Designing a minibinder against a carboxymuconolactone decarboxylase-like protein

A methionine sits on a helix of this target, with a leucine one turn away and a second methionine next door. Together with nearby phenylalanines, they form a greasy patch on a carboxymuconolactone decarboxylase-like domain-containing protein from Rhodospirillales. All structures and binding outcomes described here come from computation, not measurement.

Target sequence: MSPFTLHTKDTAPVGSHGVMDAYMEKFGFVPNLIGMMSQSPATTQGYAQTYALLDETDFTPAEQQLLFLTVSRANECTYCVAAHTLAGKMMGLDEATISAVREGRPILDPKLAALSEFALKIVAKRGNVSRDDVSDFLTAGYTNAQILEVLLAVATKSISNYMNHIAETPLDPAFLASAWSARSQAA

Starting binder, a 64-residue helical miniprotein: NEEIRQIARFLLTIAKRARTRPQKEALLDIVDDIAEELREQNPDDGDDKDELDEMIRAVRRALQ

Folding the sequences together gives this model.
């Protein structure tokens, strides 16, 4: 019993139309995530802008998807784990790493492991990471700017992860093959 | 059916943007995963099977 309407462009506030149009152009459909969020143009625009700014960082497309997948797994967002599993494959994140994050298992690539572990600690500790945590991230080959850019990724996915919990956002057909459930993984 | 059509629009849209062999190979793997999922959900629907097969062929042509 979601308090939100799953909008199409015909029902959404006008201020959300630009983002909905951008997704239609890039994907051929408007993801339910965007349709659900579109009740608030400010939220929809903010989410889309912060998401897009990750492309201006030194993170590769695969590293960007690893961040989104990691944060979404940590927040137990079934919708976003499914979506970023698919996007990870599209952007060249290797399947062993995707599987490791989904299952809560160690990542084999040491640099990607350090990225994912740092993001997990940021989420779990609400930013209160230790000096050793920061040192491990930098020693793995990331930069001071990238510490802040991990925060950008966390902020972006907090919007979608938390909204999807509140709204019970239904999973799009395109994402069904990538479906994930926290209860299945807990076993 | 409407699910197959949405998936087809998605896959054809992203297939047209694929530029490299790794991108195209990743998309082919995704097509296979989605096709397997849809067959498992609708095993006895002959019309959906035909529509799915047409979608698969169209996406594979776009990725050549």
């Amino acid at each position: 019993m979601s308090p939100f309407t799953l909008h199409t462009k015909d029902t959404a506030p006008v201020g959300s139309h630009g983002v909905m149009d951008a997704y239609m152009e890039k994907f051929g459909f408007v993801p339910n995530l965007i349709g659900m969020m579109s009740q608030s143009p400010a939220t929809t625009q903010g989410y889309a802008q912060t998401y897009a700014l990750l492309d201006e960082t030194d993170f590769t497309p695969a590293e960007q998807q690893l961040l989104f997948l990691t944060v979404s797994r940590a927040n137990e967002c079934t919708y976003c784990v499914a979506a970023h599993t698919l996007a990870g494959k599209m952007m060249g994140l290797d399947e062993a790493t995707i599987s490791a994050v989904r299952e809560g298992r160690p990542i084999l690539d040491p640099k990607l492991a350090a990225l994912s572990e740092f993001a997990l600690k940021i989420v779990a500790k609400r930013g209160n990471v230790s000096r050793d945590d920061v040192s491990d991230f930098l020693t793995a080959g990331y930069t001071n700017a990238q510490i802040l850019e991990v925060l950008l990724a966390v902020a972006t996915k907090s919007i979608s992860n938390y909204m999807n919990h509140i709204a019970e956002t239904p999973l799009d057909p395109a994402f069904l093959a990538s479906a994930w459930s926290a209860r299945s993984q807990a076993a | 059916n409407e699910e197959i059509r949405q998936i087809a629009r998605f896959l054809l849209t992203i297939a047209k943007r694929a530029r490299t062999r790794p991108q195209k190979e990743a998309l082919l793997d995704i097509v296979d995963d989605i096709a397997e999922e849809l067959r498992e959900q609708n095993p006895d629907d002959g019309d959906d099977k035909d529509e799915l097969d047409e979608m698969i062929r169209a996406v594979r042509r776009a990725l050549q």

That methionine is the target's Met90. The binder's first helix runs past it, the target's Phe27 and Phe29, and its Pro173 and Ala174. The second helix meets the target's Leu86, Lys89 and Met90. Each variant is compared with the template, the best design so far, which at first is the starting binder.

We begin with F10M/A26G. The binder's Phe10 rests against the target's Phe27, Phe29, Leu86 and Ala174, while its Ala26 grazes the target's Lys89. Computed binding drops sharply. Met10 keeps three of those partners but loses Phe27, and Gly26 still grazes Lys89. The lost aromatic contact may matter, though the pairing leaves the cause open.

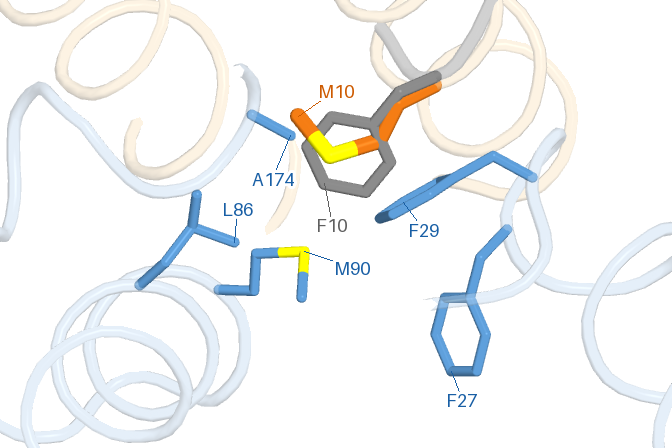
F10M beside the target's Phe27, Phe29 and Leu86, with the old side chain gray, the new one orange and target residues blue. Dashes in these pictures mark polar contacts in a single prediction; a bond that most other predictions lack is treated as absent in the text.

In T13W/L27F, the binder's Thr13 starts against the target's Phe27 and Gly28, and its Leu27 just reaches Met90. The pair is predicted to impair binding severely. Trp13 hydrogen-bonds to the target's Lys26 backbone, and both new rings touch Met90. They may crowd each other there, despite the added contacts.

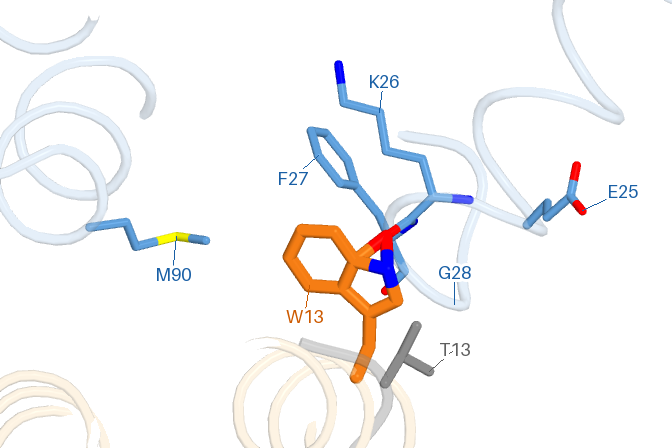
T13W with the target's Lys26, Phe27 and Met90.

I34V/E37D shortens two side chains on the second helix. Ile34 brushes the target's Ala174 and Ala177, and Glu37 lies against its Leu176 and Ala177. Computed binding goes down. Both replacements only skim Ala177, so lost reach is a plausible cause, even though the binder's Gln6 gains a hydrogen bond to the Ala174 backbone.

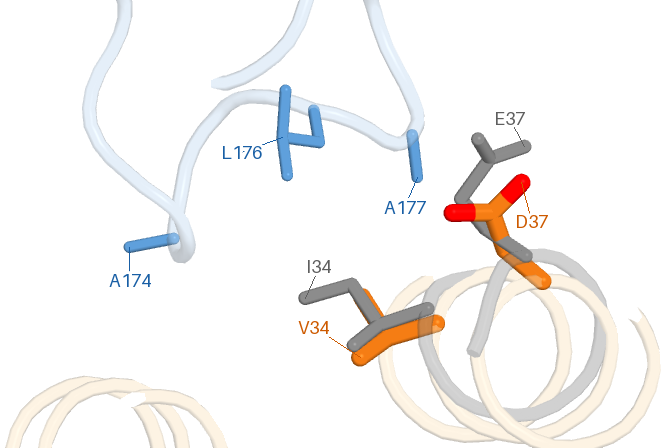
E37D and I34V near the target's Ala174, Leu176 and Ala177.

Q6M/E37R changes Glu37 again, along with Gln6, which contacts the target's Phe29 and Pro173. This is predicted to impair binding. Both new residues keep the old partners, and Arg37 adds a hydrogen bond to the target's Leu176 backbone, so the contacts do not explain the decline.

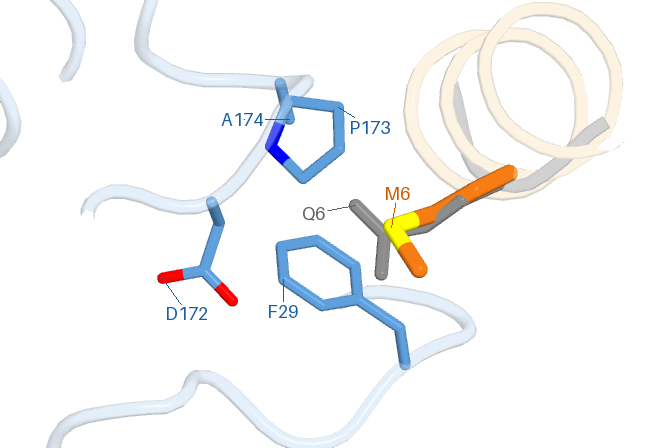
Q6M beside the target's Phe29 and Pro173.

F10W/E37Y puts larger rings in place of Phe10, in the greasy patch, and Glu37, beside the target's Leu176 and Ala177. Computed binding falls a long way. Each ring touches the same target residues as its predecessor. The extra bulk may fit poorly, but neither mutation can be singled out.

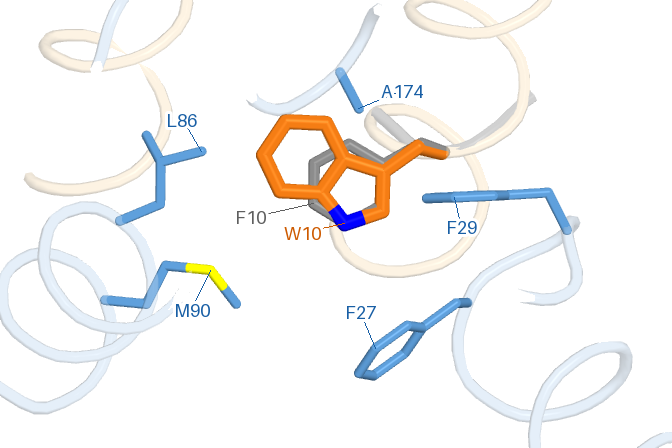
F10W among the target's Phe27, Phe29, Leu86 and Ala174.

I30A/E37G trims that same glutamate and the binder's Ile30, which nestles against the target's Leu86, Lys89 and Met90. The prediction is much weaker binding. Ala30 only brushes Leu86 and Met90, and Gly37 has no lasting partner. The second helix probably loses much of its nonpolar grip.

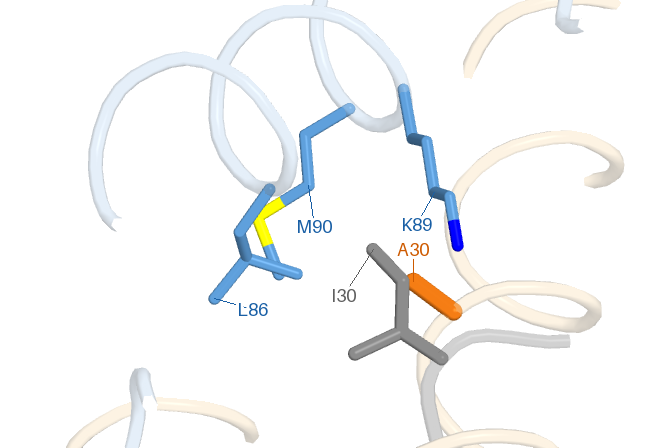
I30A with the target's Leu86, Lys89 and Met90.

F10M/L11A replaces Phe10, with its contacts to the target's Phe27, Phe29, Leu86 and Ala174, and its neighbor Leu11, which makes no consistent contact with the target. The pair is predicted to improve binding and becomes the template.

The pose shifts. Met10 now touches the target's Phe27, Phe29, Leu86, Ala87 and Met90, and its backbone hydrogen-bonds to that of Phe27. Ala11 reaches Met90, and the binder's Gln6 bonds to the Ala174 backbone, while its Ile30 leaves Leu86. Since F10M fared badly alongside A26G, context matters. Perhaps a smaller residue at position 11 lets the helix settle where flexible methionine can fill the patch.

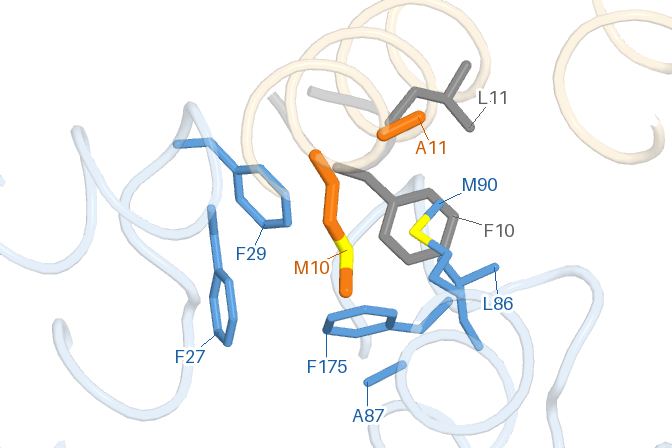
F10M and L11A near the target's Phe27, Leu86 and Met90, with the old binder laid onto the new pose.

Q6H/I30K alters Gln6, now touching the target's Phe29, Pro173 and Ala174, and Ile30, now against Lys89 and Met90. Computed binding plunges. No reliable bound arrangement emerges, so the new contacts cannot be read. A lysine facing the target's Lys89 could be repelled, and histidine may not reproduce glutamine's hydrogen bond.

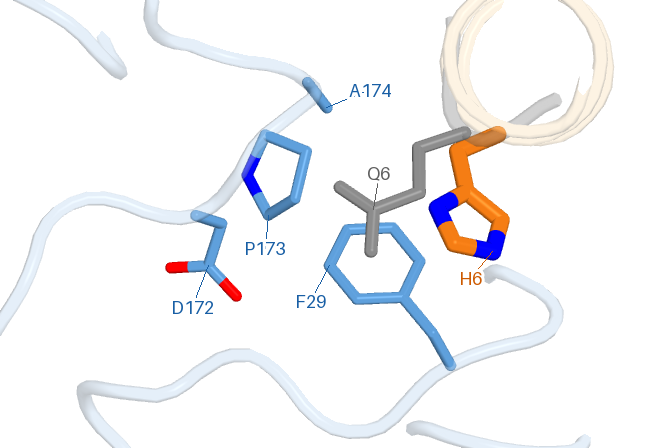
Q6H with the target's Phe29, Pro173 and Ala174.

T13S/I14V removes a methyl group each from Thr13, which touches the target's Lys26, and Ile14, which touches Met90 and Met91. Predicted binding is about the same, and the template stays. Ser13 bonds to the Lys26 backbone and reaches the target's Phe27, while Val14 keeps both methionines. The binder's Ala11 loses Met90, so small gains and losses may cancel.

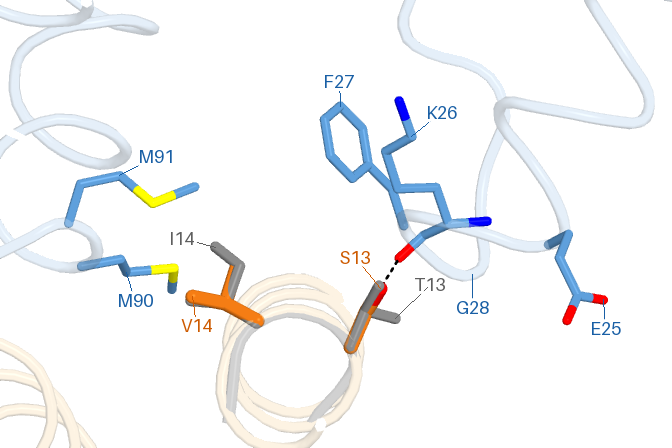
T13S and I14V beside the target's Lys26, Phe27, Met90 and Met91.

A26L/I30L places leucines at the binder's Ala26, which grazes the target's Lys89, and Ile30, which contacts Lys89 and Met90. This is predicted to impair binding greatly. Leu26 finds the target's Gly92, but Leu30 holds only Met90. Leucine branches farther from the backbone than isoleucine and may be the wrong shape to cover the nonpolar stem of Lys89.

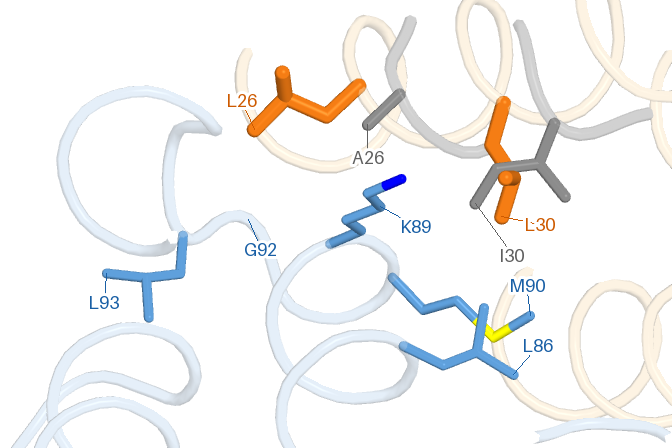
I30L and A26L near the target's Lys89, Met90 and Gly92.

I7L/I30L repeats that swap at Ile30 and applies it to Ile7, which sits against the target's Ala174. Computed binding again goes far down. Leu7 adds the target's Leu86, but Leu30 once more misses Lys89, and the binder's Ala11 loses Met90. The repetition casts suspicion on I30L, although it is never tested alone.

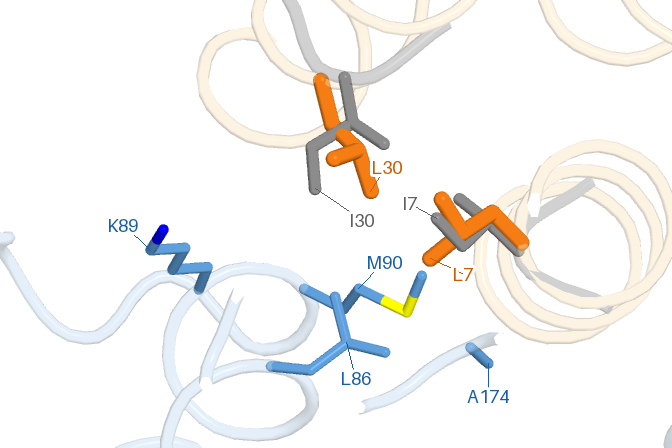
I7L and I30L with the target's Leu86, Lys89, Met90 and Ala174.

T13Y/I14Y puts rings at Thr13, next to the target's Lys26, and Ile14, next to Met90 and Met91. Computed binding goes up, and this variant becomes the template.

Each tyrosine keeps the old partners and adds the target's Phe27. The binder's Arg9 also reaches that ring and hydrogen-bonds to the target's Glu25 backbone. Met10 gains the target's Phe175 while giving up Ala87 and its backbone bond. Broad aromatic faces probably cover the phenylalanine and methionines better than the smaller side chains did, though the two tyrosines must share the credit.

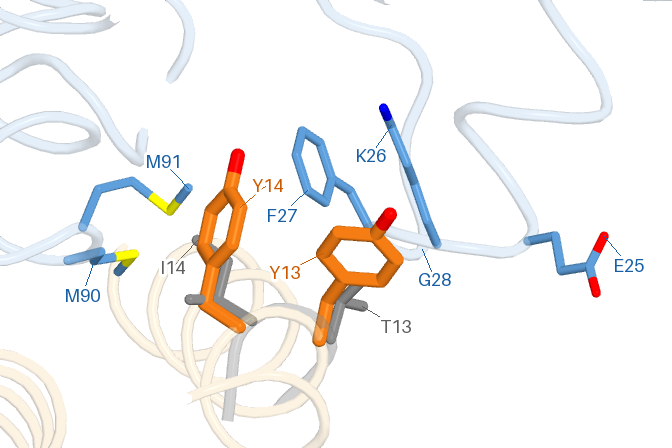
I14Y and T13Y around the target's Lys26, Phe27, Met90 and Met91.

A26G/R39A changes the binder's Ala26, still grazing the target's Lys89, and Arg39, which lies clear of the interface. Predicted binding holds level, leaving the template in place. Gly26 keeps the light touch and Ala39 makes none. The binder's Gln23 loses a hydrogen bond to the Met90 backbone, while it and Pro22 pick up the target's Pro61 and Gly92, respectively, perhaps an even trade.

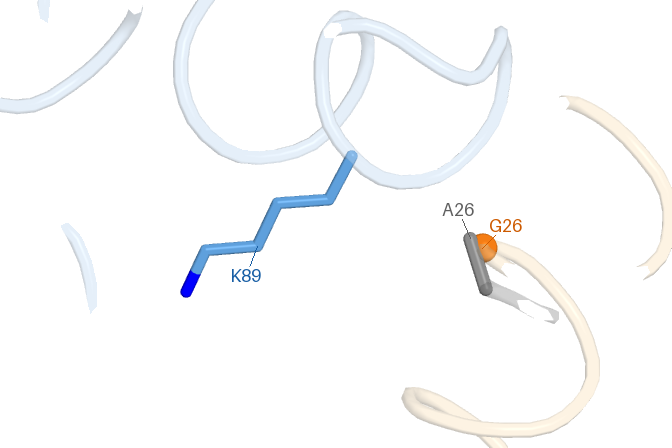
A26G beside the target's Lys89.

In R5M/L27A, the binder's Arg5 has no regular target partner, while its Leu27 leans on Met90. The variant is predicted to impair binding heavily. Neither replacement holds the target, and the backbone hydrogen bonds made by the binder's Arg9 and Gln23 vanish. A new salt bridge from its Arg19 to the target's Asp55 does not compensate. Uncovering Met90 is a likely cost.

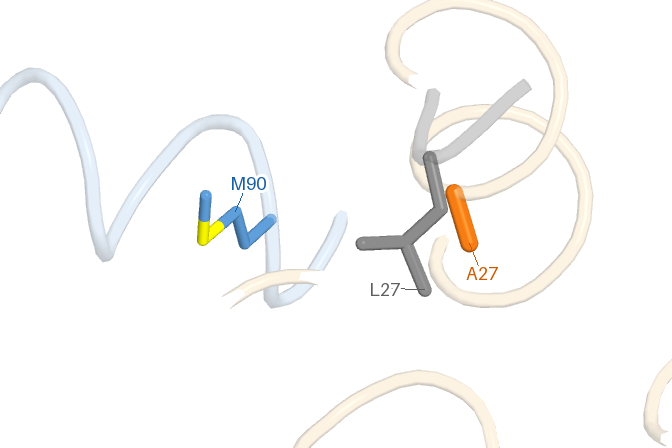
L27A next to the target's Met90.

E3D/L27F changes that leucine on Met90 and the binder's Glu3, which touches the target's Pro173. Computed binding goes down steeply. Both contacts survive, but the same Arg9 and Gln23 hydrogen bonds disappear. Both variants carrying L27F have now fared badly, suggesting that a ring here pushes the binder out of place.

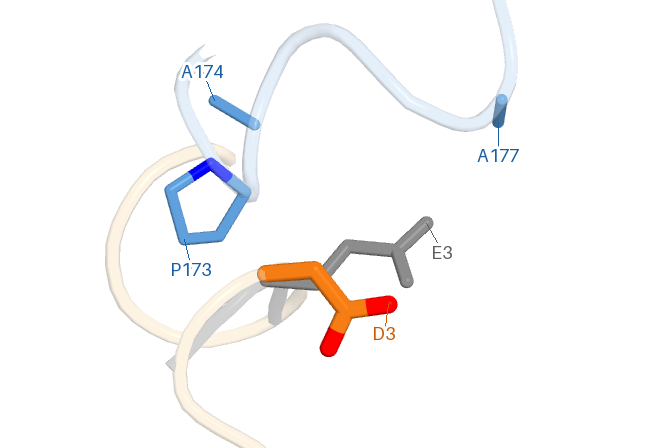
E3D near the target's Pro173 and Ala174.

P22Q/E54R involves two binder residues without stable target contacts, Pro22 on the second helix and Glu54 on the third. Computed binding is essentially unchanged. Gln22 rests against the target's Gly92 and bonds to its backbone, while Arg54 stays clear. An exposed hydrogen bond may earn little because water can supply the same thing.

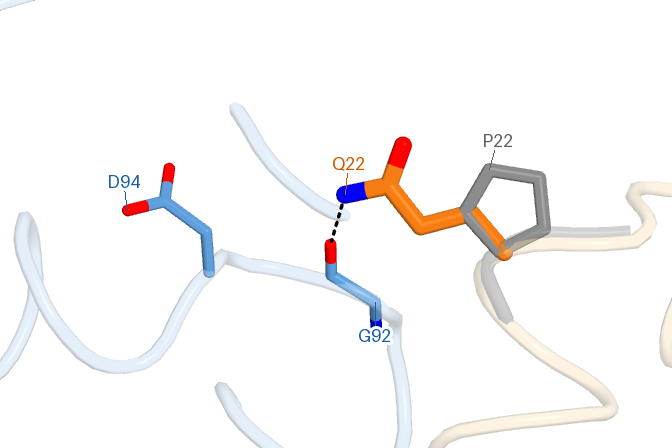
P22Q with the target's Gly92 and Asp94.

P22Q/D33E pairs the same mutation with one at Asp33, which in this template no longer forms its starting salt bridge to the target's Lys89. The predicted effect is again neutral. Gln22 repeats its bond to Gly92, and the longer Glu33 finds no partner. Neither P22Q variant is carried forward.

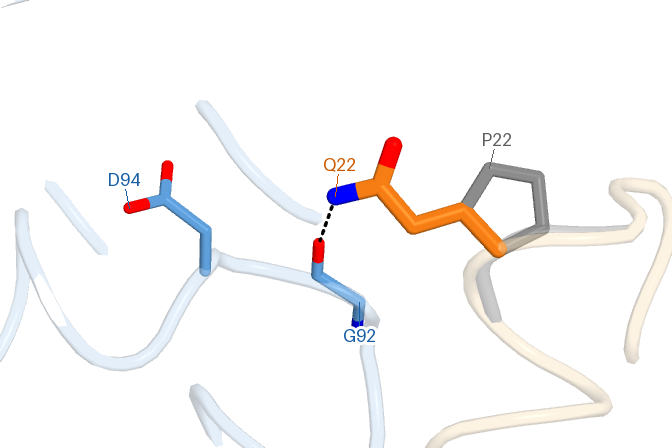
P22Q beside the target's Gly92 and Asp94.

E3G/D29K removes the side chain of Glu3, on the target's Pro173, and reverses the charge of Asp29, now out of contact. Computed binding stays about where it was. Gly3 skims Pro173 and Ala174, Lys29 makes no lasting contact, and the binder's Arg9 loses its bond to Glu25. These edge interactions appear dispensable, and the template is retained.

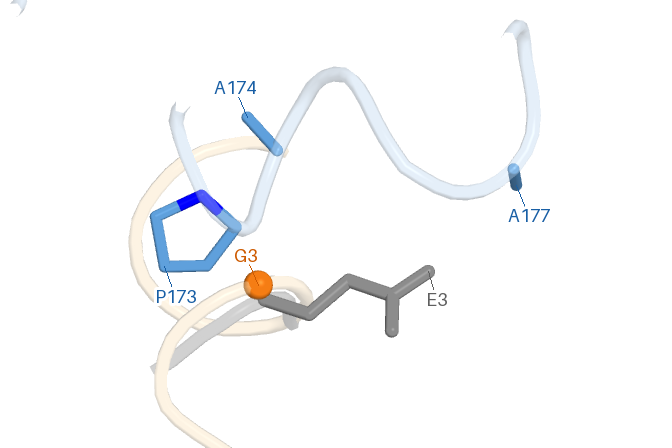
E3G near the target's Pro173 and Ala174.

The best design overall carries F10M/L11A/T13Y/I14Y. It has a confidently modelled interface and is predicted to bind far better than the starting binder.

Final sequence: NEEIRQIARMALYYAKRARTRPQKEALLDIVDDIAEELREQNPDDGDDKDELDEMIRAVRRALQ

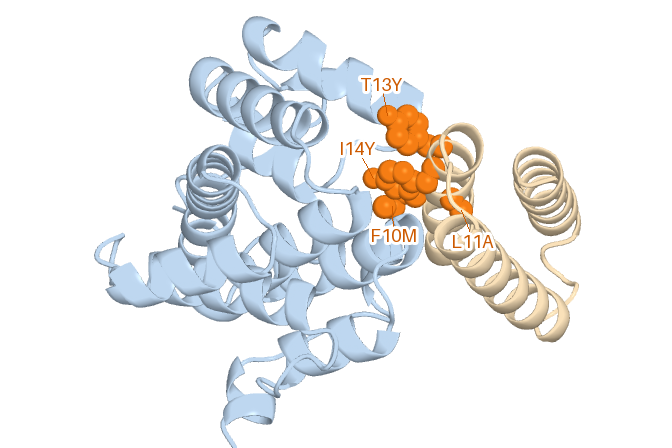
The final complex, with the target pale blue, the binder pale orange and side chains that differ from the start shown as orange spheres.

For this target, the predictions favor close nonpolar coverage of its Phe27 and Met90. On the binder's first helix, that means flexible methionine at position 10 together with small alanine at 11, and tyrosines at 13 and 14 spanning the target's Lys26, Phe27, Met90 and Met91. Gln6 and Ile7 hold the end near the target's Ala174, with the glutamine supplying a backbone hydrogen bond.

On the second helix, the predictions favor medium-sized aliphatic residues: leucine at 27 against the target's Met90, and isoleucine at 30 across Lys89 and Met90. They argue against alanine or phenylalanine at 27, alanine, leucine or lysine at 30, and tryptophan at 10 or 13, with the caveat that each came with a second mutation. Binder positions 3, 22, 29, 33, 39 and 54 look tolerant, and extra polar contacts at the rim bring no clear predicted gain.